Q: The target is a dienelactone hydrolase domain-containing protein from Natrialbaceae.

Target sequence: MMRLNRRSVPNVDSNADKCSTSRPSVRAADGVRSAGRHACSYGPAGRRAGMSATRDAILDHLGTIPDRSDPAVETVSTTAADGFERRLVEYDIEPGERARAYLLVPDDVDTGDERPGVLAVHPHAGEFAVGKSDPAGLSETAAYHYGVECCRRGHVVCCPDLLCFEDRRPAERERTAGTAPAGADYEKFVAMDRLLRGSSLQAKYLSDLAAALDILEAHDSVAPDSLGVLGHSLGGQEAAWVAWFDDRVDAAVVSSGAARLAAVQREQITHNFALYVPELLTVGDMDDVLADAAPTPLLVTHGTEDGIFPPDSVRRLGDTVSDAYADAGVSERFELTFFDGGHEFPADVRSNAYAWLDRWLDR

Starting minibinder: SEQVQRVIDKFDAFRAGRATSEELWALVEEVIAQADKETARGLAEAQFQMLKEGKLDGMEYERYNTLKLRAEGKFQ

Folding the sequences together gives this model.
Amino acid sequence: MMRLNRRSVPNVDSNADKCSTSRPSVRAADGVRSAGRHACSYGPAGRRAGMSATRDAILDHLGTIPDRSDPAVETVSTTAADGFERRLVEYDIEPGERARAYLLVPDDVDTGDERPGVLAVHPHAGEFAVGKSDPAGLSETAAYHYGVECCRRGHVVCCPDLLCFEDRRPAERERTAGTAPAGADYEKFVAMDRLLRGSSLQAKYLSDLAAALDILEAHDSVAPDSLGVLGHSLGGQEAAWVAWFDDRVDAAVVSSGAARLAAVQREQITHNFALYVPELLTVGDMDDVLADAAPTPLLVTHGTEDGIFPPDSVRRLGDTVSDAYADAGVSERFELTFFDGGHEFPADVRSNAYAWLDRWLDR
Amino acid sequence: SEQVQRVIDKFDAFRAGRATSEELWALVEEVIAQADKETARGLAEAQFQMLKEGKLDGMEYERYNTLKLRAEGKFQ
Repeated sequence: MMRLNRRSVPNVDSNADKCSTSRPSVRAADGVRSAGRHACSYGPAGRRAGMSATRDAILDHLGTIPDRSDPAVETVSTTAADGFERRLVEYDIEPGERARAYLLVPDDVDTGDERPGVLAVHPHAGEFAVGKSDPAGLSETAAYHYGVECCRRGHVVCCPDLLCFEDRRPAERERTAGTAPAGADYEKFVAMDRLLRGSSLQAKYLSDLAAALDILEAHDSVAPDSLGVLGHSLGGQEAAWVAWFDDRVDAAVVSSGAARLAAVQREQITHNFALYVPELLTVGDMDDVLADAAPTPLLVTHGTEDGIFPPDSVRRLGDTVSDAYADAGVSERFELTFFDGGHEFPADVRSNAYAWLDRWLDR
Repeated sequence: SEQVQRVIDKFDAFRAGRATSEELWALVEEVIAQADKETARGLAEAQFQMLKEGKLDGMEYERYNTLKLRAEGKFQ
């Protein structure tokens, strides 16, 4: 079982063993573990060119990344859809906790075929009753059905619930008890509880999303070296973080989910509670997170009229990330595309995003 | 338009404690669902202006957007 791996640094750091087995021997209270997938590309500008110190600092500020169990996937139900099968699955994440996801499998998978696996992360959408159902095509918001759209291009897709959403809301009894937090109060409560314990909601999301990648990696119809992640809004934010965090990610799409957090704060815009990684701005910003994801192919799409992720800051972020990818010798693996529109993921922008995944995931 | 002003007024009432969150979002959804092109444009302008005035936070802005996108999907 591949343990949660925070090291993308042993993905070939200049100061770490180039084929290293373990991280620094410093005993971290936060449970950081080095684990080896050797995507050891050590070209002059490889993944580890000078980025290990930045990665370690970001990992420290995320706090403890929760350990995760083997998923132990169980199919709850299966529904035939037009061109694919939609499976509701349940799986283990943190010890004693289970999550649910929709697993979308194209009907045309032949025996012996291996398809790209895609993690499709749902938006916040300003509500909590819908999570995995958005990318899985079960919501009324067609623009959020991007998991289904990826599946129709031949990918196996996992659409998990993030904590606080859909099946991971407080039990209805708890929500109606009058004393238990619900909705945004629950999101705040969970985030604050994690902070009190030396963790963060972002750290929790990374652990849980790594479990969703475990499901894809182990799936018989998935090429385990061909995994992508995409999402919109909160889901785009998480796609960026997962692409940085998990070296199994071979391509990522960030739709309207990455801006400089310093600009968000200067403009006094409040956001989802995973955005608030303790002390992140003392060592960098989201530019530095995305830059440290090199050489992972990364597409960022953004509306010029986005009111909550300031477009000027996204342009500045893009300059930083583009420079880092160029310095790493992989300038073709980063693209920032603006479209005329707001905080949205329009159909033509989604089509280009799927082409990006097709290009890099070796269908 | 009159429908855009209904939404603006409901947000003002919500901020003043004269309307609940449920009442606010029910009205927003109703108005968006029946909006013609001119009203839809006015709603988008009001959304952006209310964010700048501090009458919306980022998650309320996103919910407004999601309701708009949901309504647009029903005509496709």

A: Every structure and binding outcome here is a prediction, with no measurement behind it.

Q: Would changing the binder's methionine 59 to tyrosine and glutamate 62 to lysine beat the starting design, our first template?

A: Probably not; it is predicted to fall short. Both sit in helix 4. Tyr59 gains a hydrogen bond to target Glu187 but loses contact with Asn272, while Lys62 drops the glutamate's hydrogen bonds to target Ser233 and the Ala125 backbone. Binder Gly58 also loses its backbone bond to target Thr270. Reversing the charge may spoil a polar fit, though either edit could be responsible.

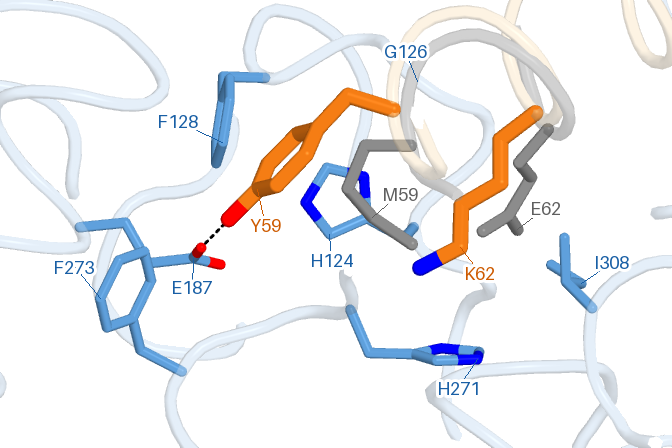
Methionine 59 to tyrosine and glutamate 62 to lysine near target His124, Glu187 and Ile308, with old side chains gray, new ones orange and target residues blue. These views use one predicted model apiece and draw its polar contacts as dashes; the text goes by what most predictions agree on, which may be fewer bonds.

Q: Is it correct that asparagine 65 to serine outperforms the template?

A: Correct, as predicted, and this candidate becomes the template. Either side chain in this helix 4 position only grazes target His343. Binder Thr66 loses its hydrogen bond to the target's Ala125 backbone, and binder Glu72 nears the like-charged target Glu344, so the contacts don't explain the gain.

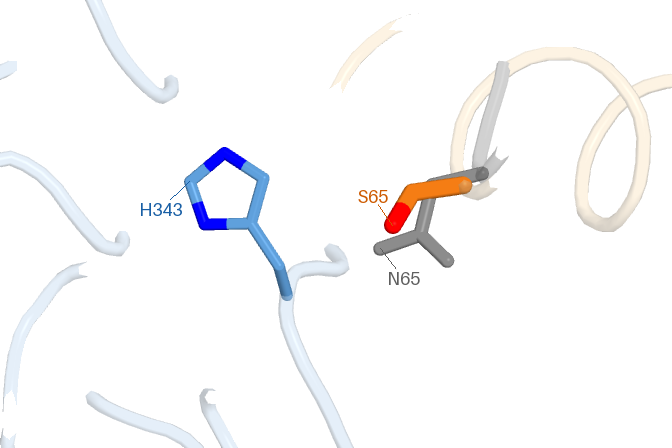
Asparagine 65 to serine beside target His343.

Q: True or false: glutamate 72 to aspartate would boost affinity.

A: False; predicted affinity stays level, and the template stands. The shorter acid no longer sits close to target Glu344, which suggests that any repulsion there costs little.

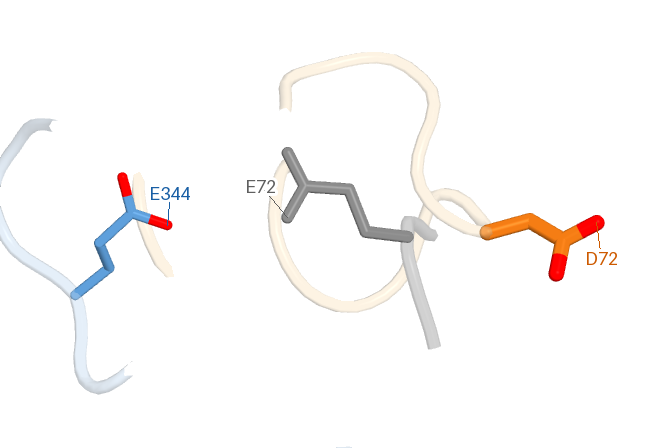
Glutamate 72 to aspartate near target Glu344.

Q: Is the candidate with methionine 59 to phenylalanine and threonine 66 to proline a poorer binder?

A: Yes, far poorer in the prediction, with no reliable placement on the target. In the template, Met59 rests against target His124 and His271, while Thr66 touches target Ala125 and hydrogen-bonds to Tyr144. Proline lacks that hydroxyl and tends to break helices, making it a plausible culprit, but the phenylalanine may contribute.

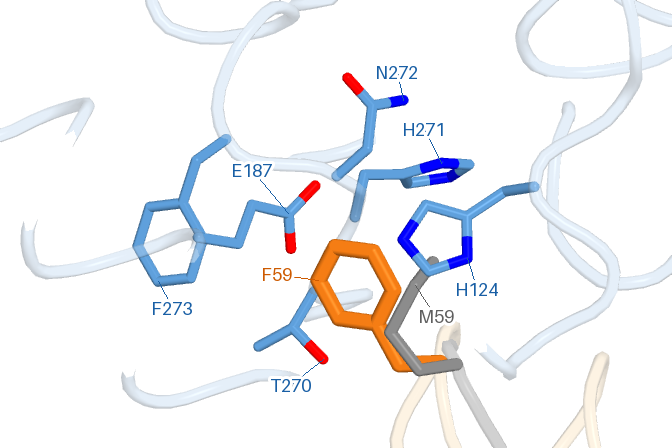
Methionine 59 to phenylalanine, laid onto the template's pose near target His124, His271 and Asn272.

Q: Does arginine 63 to serine, with arginine 70 to lysine, help or hurt?

A: It is predicted to hurt badly. Arg63 lies against target Gly126, which serine scarcely reaches. Lys70 keeps the salt bridge to target Glu127 but loses the hydrogen bond to Thr141. Arginine's reach and branched, hydrogen-bonding tip may matter along these target loops, though the two edits can't be separated.

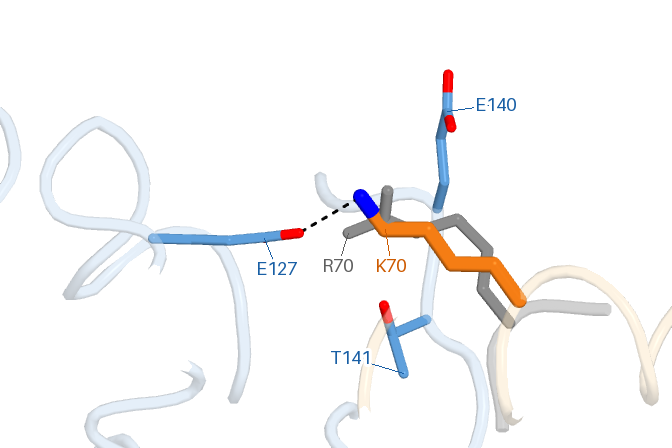
Arginine 70 to lysine among target Glu127, Glu140 and Thr141.

Q: If built, would glutamate 62 to leucine plus arginine 70 to leucine beat the template?

A: Probably not; it is expected to fall far short, and no trustworthy bound arrangement emerges. Leucine can supply neither Glu62's hydrogen bonds to target Ala125 and Ser233 nor Arg70's polar links to target Glu127 and Thr141. Removing both anchors together may leave too little to position helix 4.

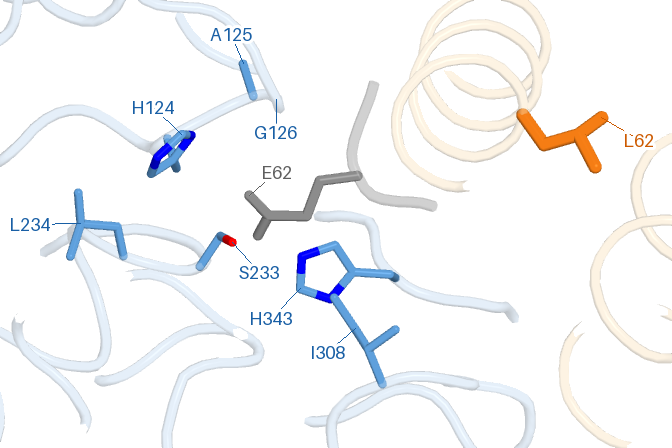
Glutamate 62 to leucine, laid onto the template's pose near target Ala125, Ser233 and Ile308.

Q: Is it correct that glutamate 62 to glutamine with leucine 69 to tyrosine outperforms the template?

A: Incorrect; it underperforms by a wide predicted margin. Gln62 stays against target Ile308 but loses the bonds to Ala125 and Ser233. Tyr69 keeps the leucine's contacts with target Tyr144 and Glu344, adds Ala143, and hydrogen-bonds to the Phe345 backbone. That broader contact does not rescue the pair.

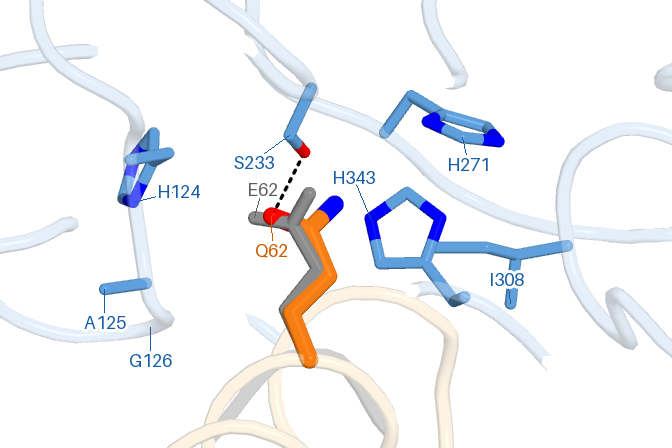
Glutamate 62 to glutamine near target Ala125, Ser233 and Ile308.

Q: True or false: glycine 58 to asparagine with methionine 59 to asparagine would boost affinity.

A: False; computed affinity drops sharply. Asn58 still hydrogen-bonds to target Thr270, but Asn59 loses His271 and only skims His124. Further along the helix, Arg63 leaves target Gly126, and Arg70 trades target Glu127 for Glu140. Added bulk at 58, or a short polar group replacing hydrophobic contact at 59, may shift the whole helix.

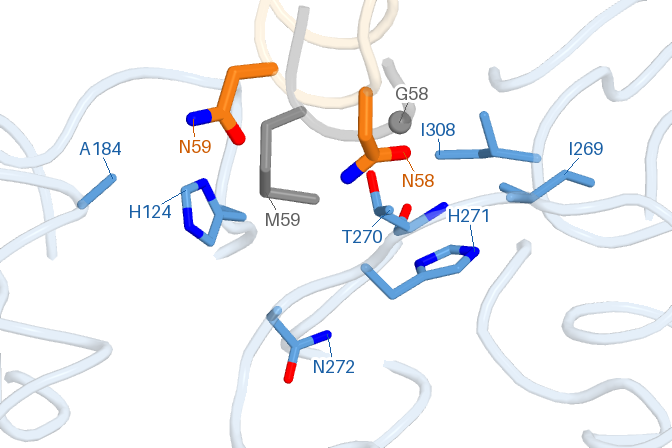
Glycine 58 and methionine 59, each to asparagine, near target His124, Thr270 and His271.

Q: Is the candidate with only glutamate 62 to glutamine a poorer binder?

A: Yes, it is predicted to be poorer. Gln62 keeps the hydrogen bond to target Ser233 and touches Ala125 and Ile308, but loses the bond to the Ala125 backbone. Since the shapes are so alike, the site seems to prefer a carboxylate, which accepts hydrogen bonds at both oxygens. The loss is smaller than with Tyr69 present, suggesting that the tyrosine adds its own cost in that pair.

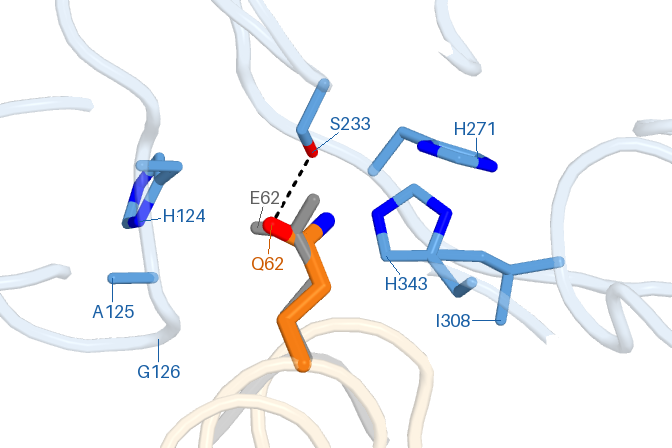
Glutamate 62 to glutamine among target His124, Ala125 and Ser233.

Q: Does phenylalanine 48 to leucine, with glutamate 72 to arginine, help or hurt?

A: Neither, in the prediction, so the template stays. In helix 3, Leu48 keeps only a faint touch on target Gly307, where the phenylalanine rests. Arg72 turns a like-charge pairing with target Glu344 into a salt bridge. The effects may cancel, or both may be small.

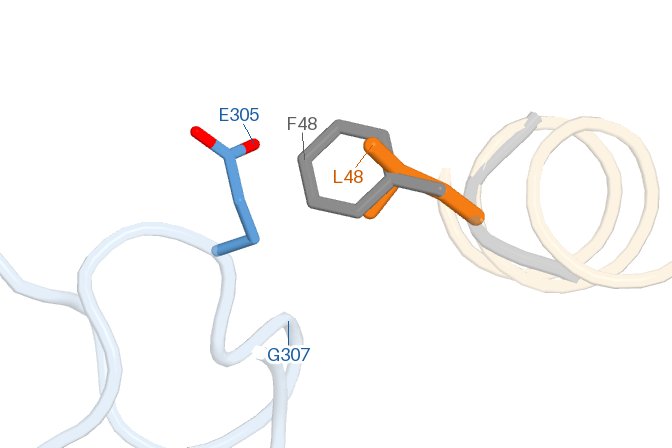
Phenylalanine 48 to leucine near target Glu305 and Gly307.

Q: Would aspartate 57 to asparagine plus glutamate 72 to alanine beat the template?

A: Probably not; they are predicted to be even. Loop residue 57 just brushes target Thr270 in either form, and Ala72 has no lasting partner. Met59 picks up target Gly126, Phe128 and Ala184 without evident benefit. Charge at 57 and 72 looks dispensable.

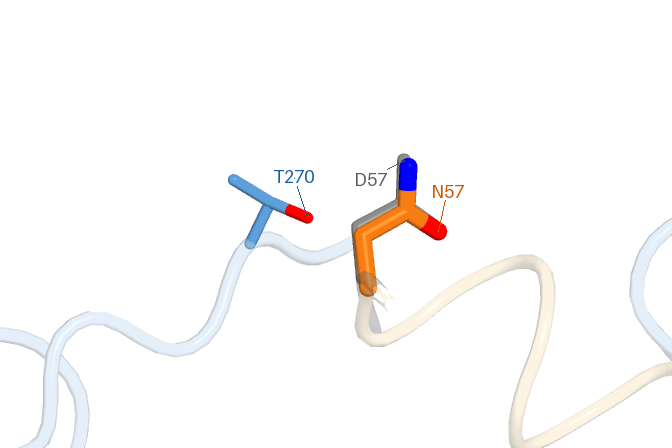
Aspartate 57 to asparagine beside target Thr270.

Q: Is it correct that leucine 69 to isoleucine with arginine 70 to leucine outperforms the template?

A: Incorrect; predicted performance is on par, and neither edit is kept. Ile69 holds target Tyr144 and Glu344 and adds Thr141. Leu70 lies against target Glu140 and Thr141 without the arginine's polar bonds, while Arg63 takes over the salt bridge to target Glu127. That handover may compensate, and it would be impossible in the candidate with Ser63. The result also points toward Leu62 as the main trouble in the double-leucine candidate.

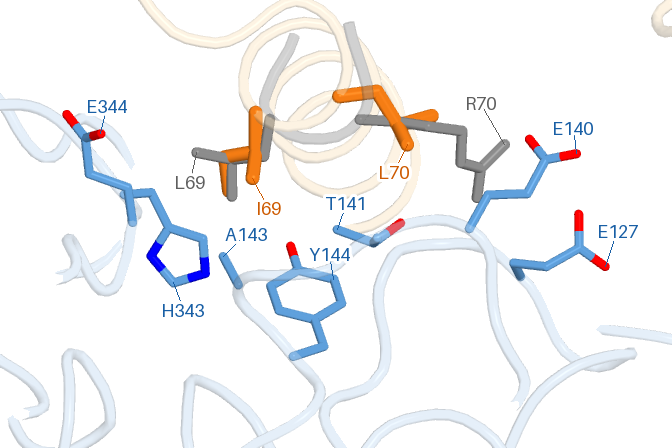
Leucine 69 to isoleucine and arginine 70 to leucine near target Glu127, Thr141 and Tyr144.

Q: True or false: phenylalanine 48 to serine with methionine 59 to isoleucine would boost affinity.

A: True; predicted affinity goes up, and both edits enter the template. Ser48 gives up the contact with target Gly307, while Ile59 keeps target His124 and His271 and adds Asn272. A branched, less flexible hydrophobic side chain may sit well between those histidines, but neither edit is tested alone.

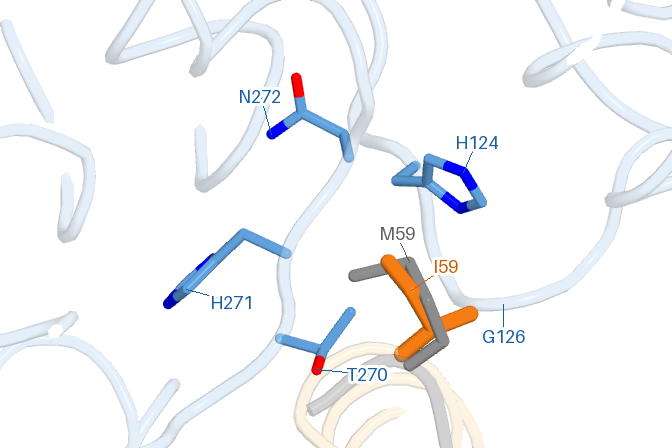
Methionine 59 to isoleucine among target His124, His271 and Asn272.

Q: Is the isoleucine 59 to histidine candidate a poorer binder than this template?

A: Yes, a poorer one by prediction. His59 hydrogen-bonds to target His124 and Glu187 but leaves His271 and Asn272. Gly58 still bonds to target Thr270, though no longer backbone to backbone. Snug nonpolar contact seems worth more here than new hydrogen bonds, which must repay the cost of shedding water.

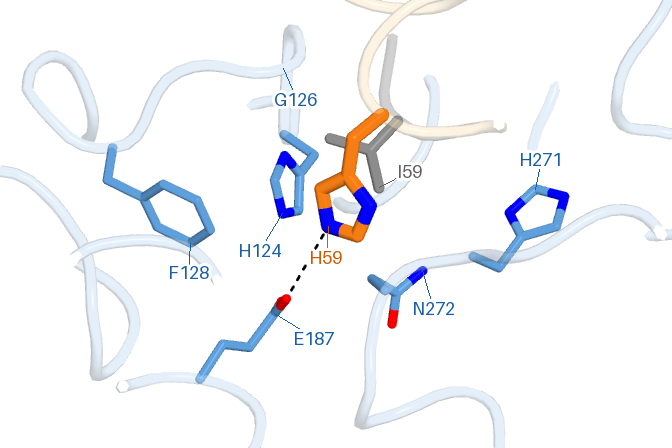
Isoleucine 59 to histidine near target His124, Glu187 and His271.

Q: Does tyrosine 64 to leucine help or hurt?

A: Neither, as modelled, and it isn't kept. Although in helix 4, neither side chain engages the target consistently. Ile59 exchanges target Asn272 for Gly126 with no apparent consequence.

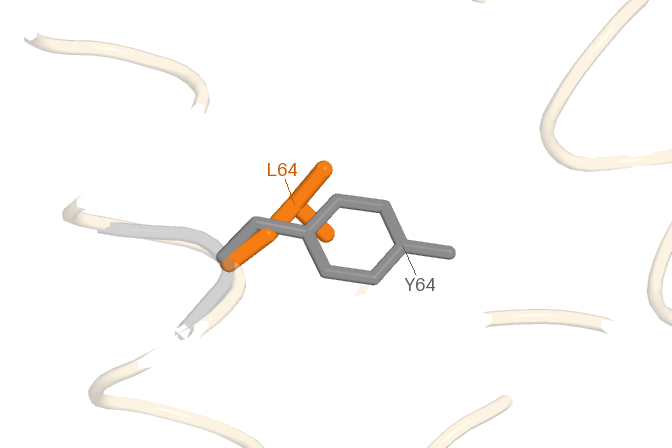
Tyrosine 64 to leucine, with no target residue close enough to draw.

Q: If built, would tyrosine 61 to proline plus arginine 63 to lysine beat the template?

A: Probably not; it is predicted to fall far short, with no dependable binding position. Tyr61 covers target Gly307 and Ile308 and hydrogen-bonds to the Gly307 backbone, while Arg63 lies along target Gly126 and Glu127. Proline removes the ring and hydroxyl and may distort helix 4. That looks more disruptive than the lysine, though their shares are unknown.

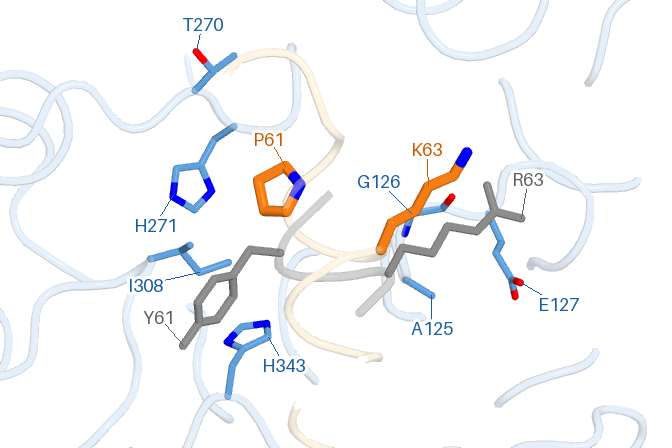
Tyrosine 61 to proline and arginine 63 to lysine, laid onto the template's pose near target Gly126, Glu127 and Ile308.

Q: Is it correct that arginine 15 to glutamine outperforms the template?

A: Incorrect; it is predicted to be on par, so the template stays. This helix 1 position has no persistent target contact before or after, which likely explains the indifference.

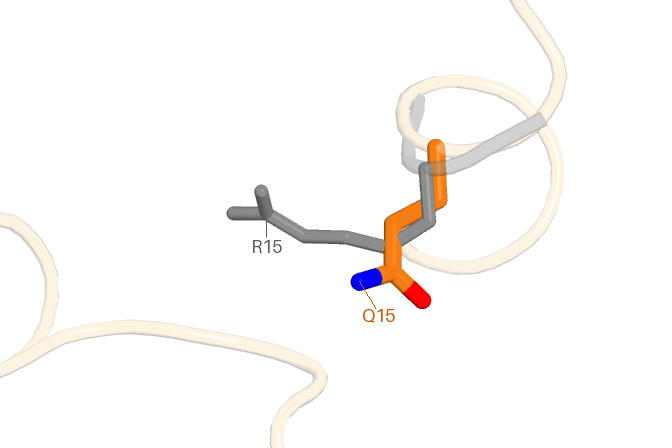
Arginine 15 to glutamine, with no target residue close enough to draw.

Q: Which design is best overall?

A: The one carrying phenylalanine 48 to serine, methionine 59 to isoleucine and asparagine 65 to serine. It is predicted to bind better than the start, with a confidently modelled interface.

Final sequence: SEQVQRVIDKFDAFRAGRATSEELWALVEEVIAQADKETARGLAEAQSQMLKEGKLDGIEYERYSTLKLRAEGKFQ

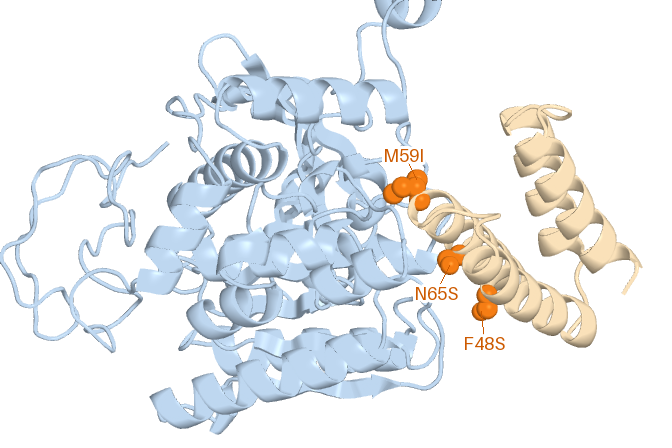
The final complex, with the target pale blue, the binder pale orange and side chains that differ from the start as orange spheres.

Q: What does this target want from a binder?

A: The predictions favor an intact helix 4 laid across the target's loops, with binder Leu51 in helix 3 touching target Gly307 and Ile308. The clearest preferences are glutamate at binder position 62, bonding to target Ser233 and the Ala125 backbone, and an aliphatic side chain such as isoleucine at 59, against target His124 and His271.

From combined edits, they more tentatively favor keeping binder Gly58 beside target Thr270, Tyr61 over target Gly307 and Ile308, and Thr66 bonded to target Tyr144. Leucine or isoleucine suits 69, and an arginine at 63 or 70 should reach target Glu127. Serine is preferred to asparagine at 65 for unclear reasons, while 15, 48, 57, 64 and 72 appear tolerant.

They disfavor replacing Glu62, putting polar or aromatic residues at 59, and introducing proline into helix 4, although several of those changes appear only in pairs. Extra hydrogen bonds or salt bridges alone are no assurance of better predicted binding.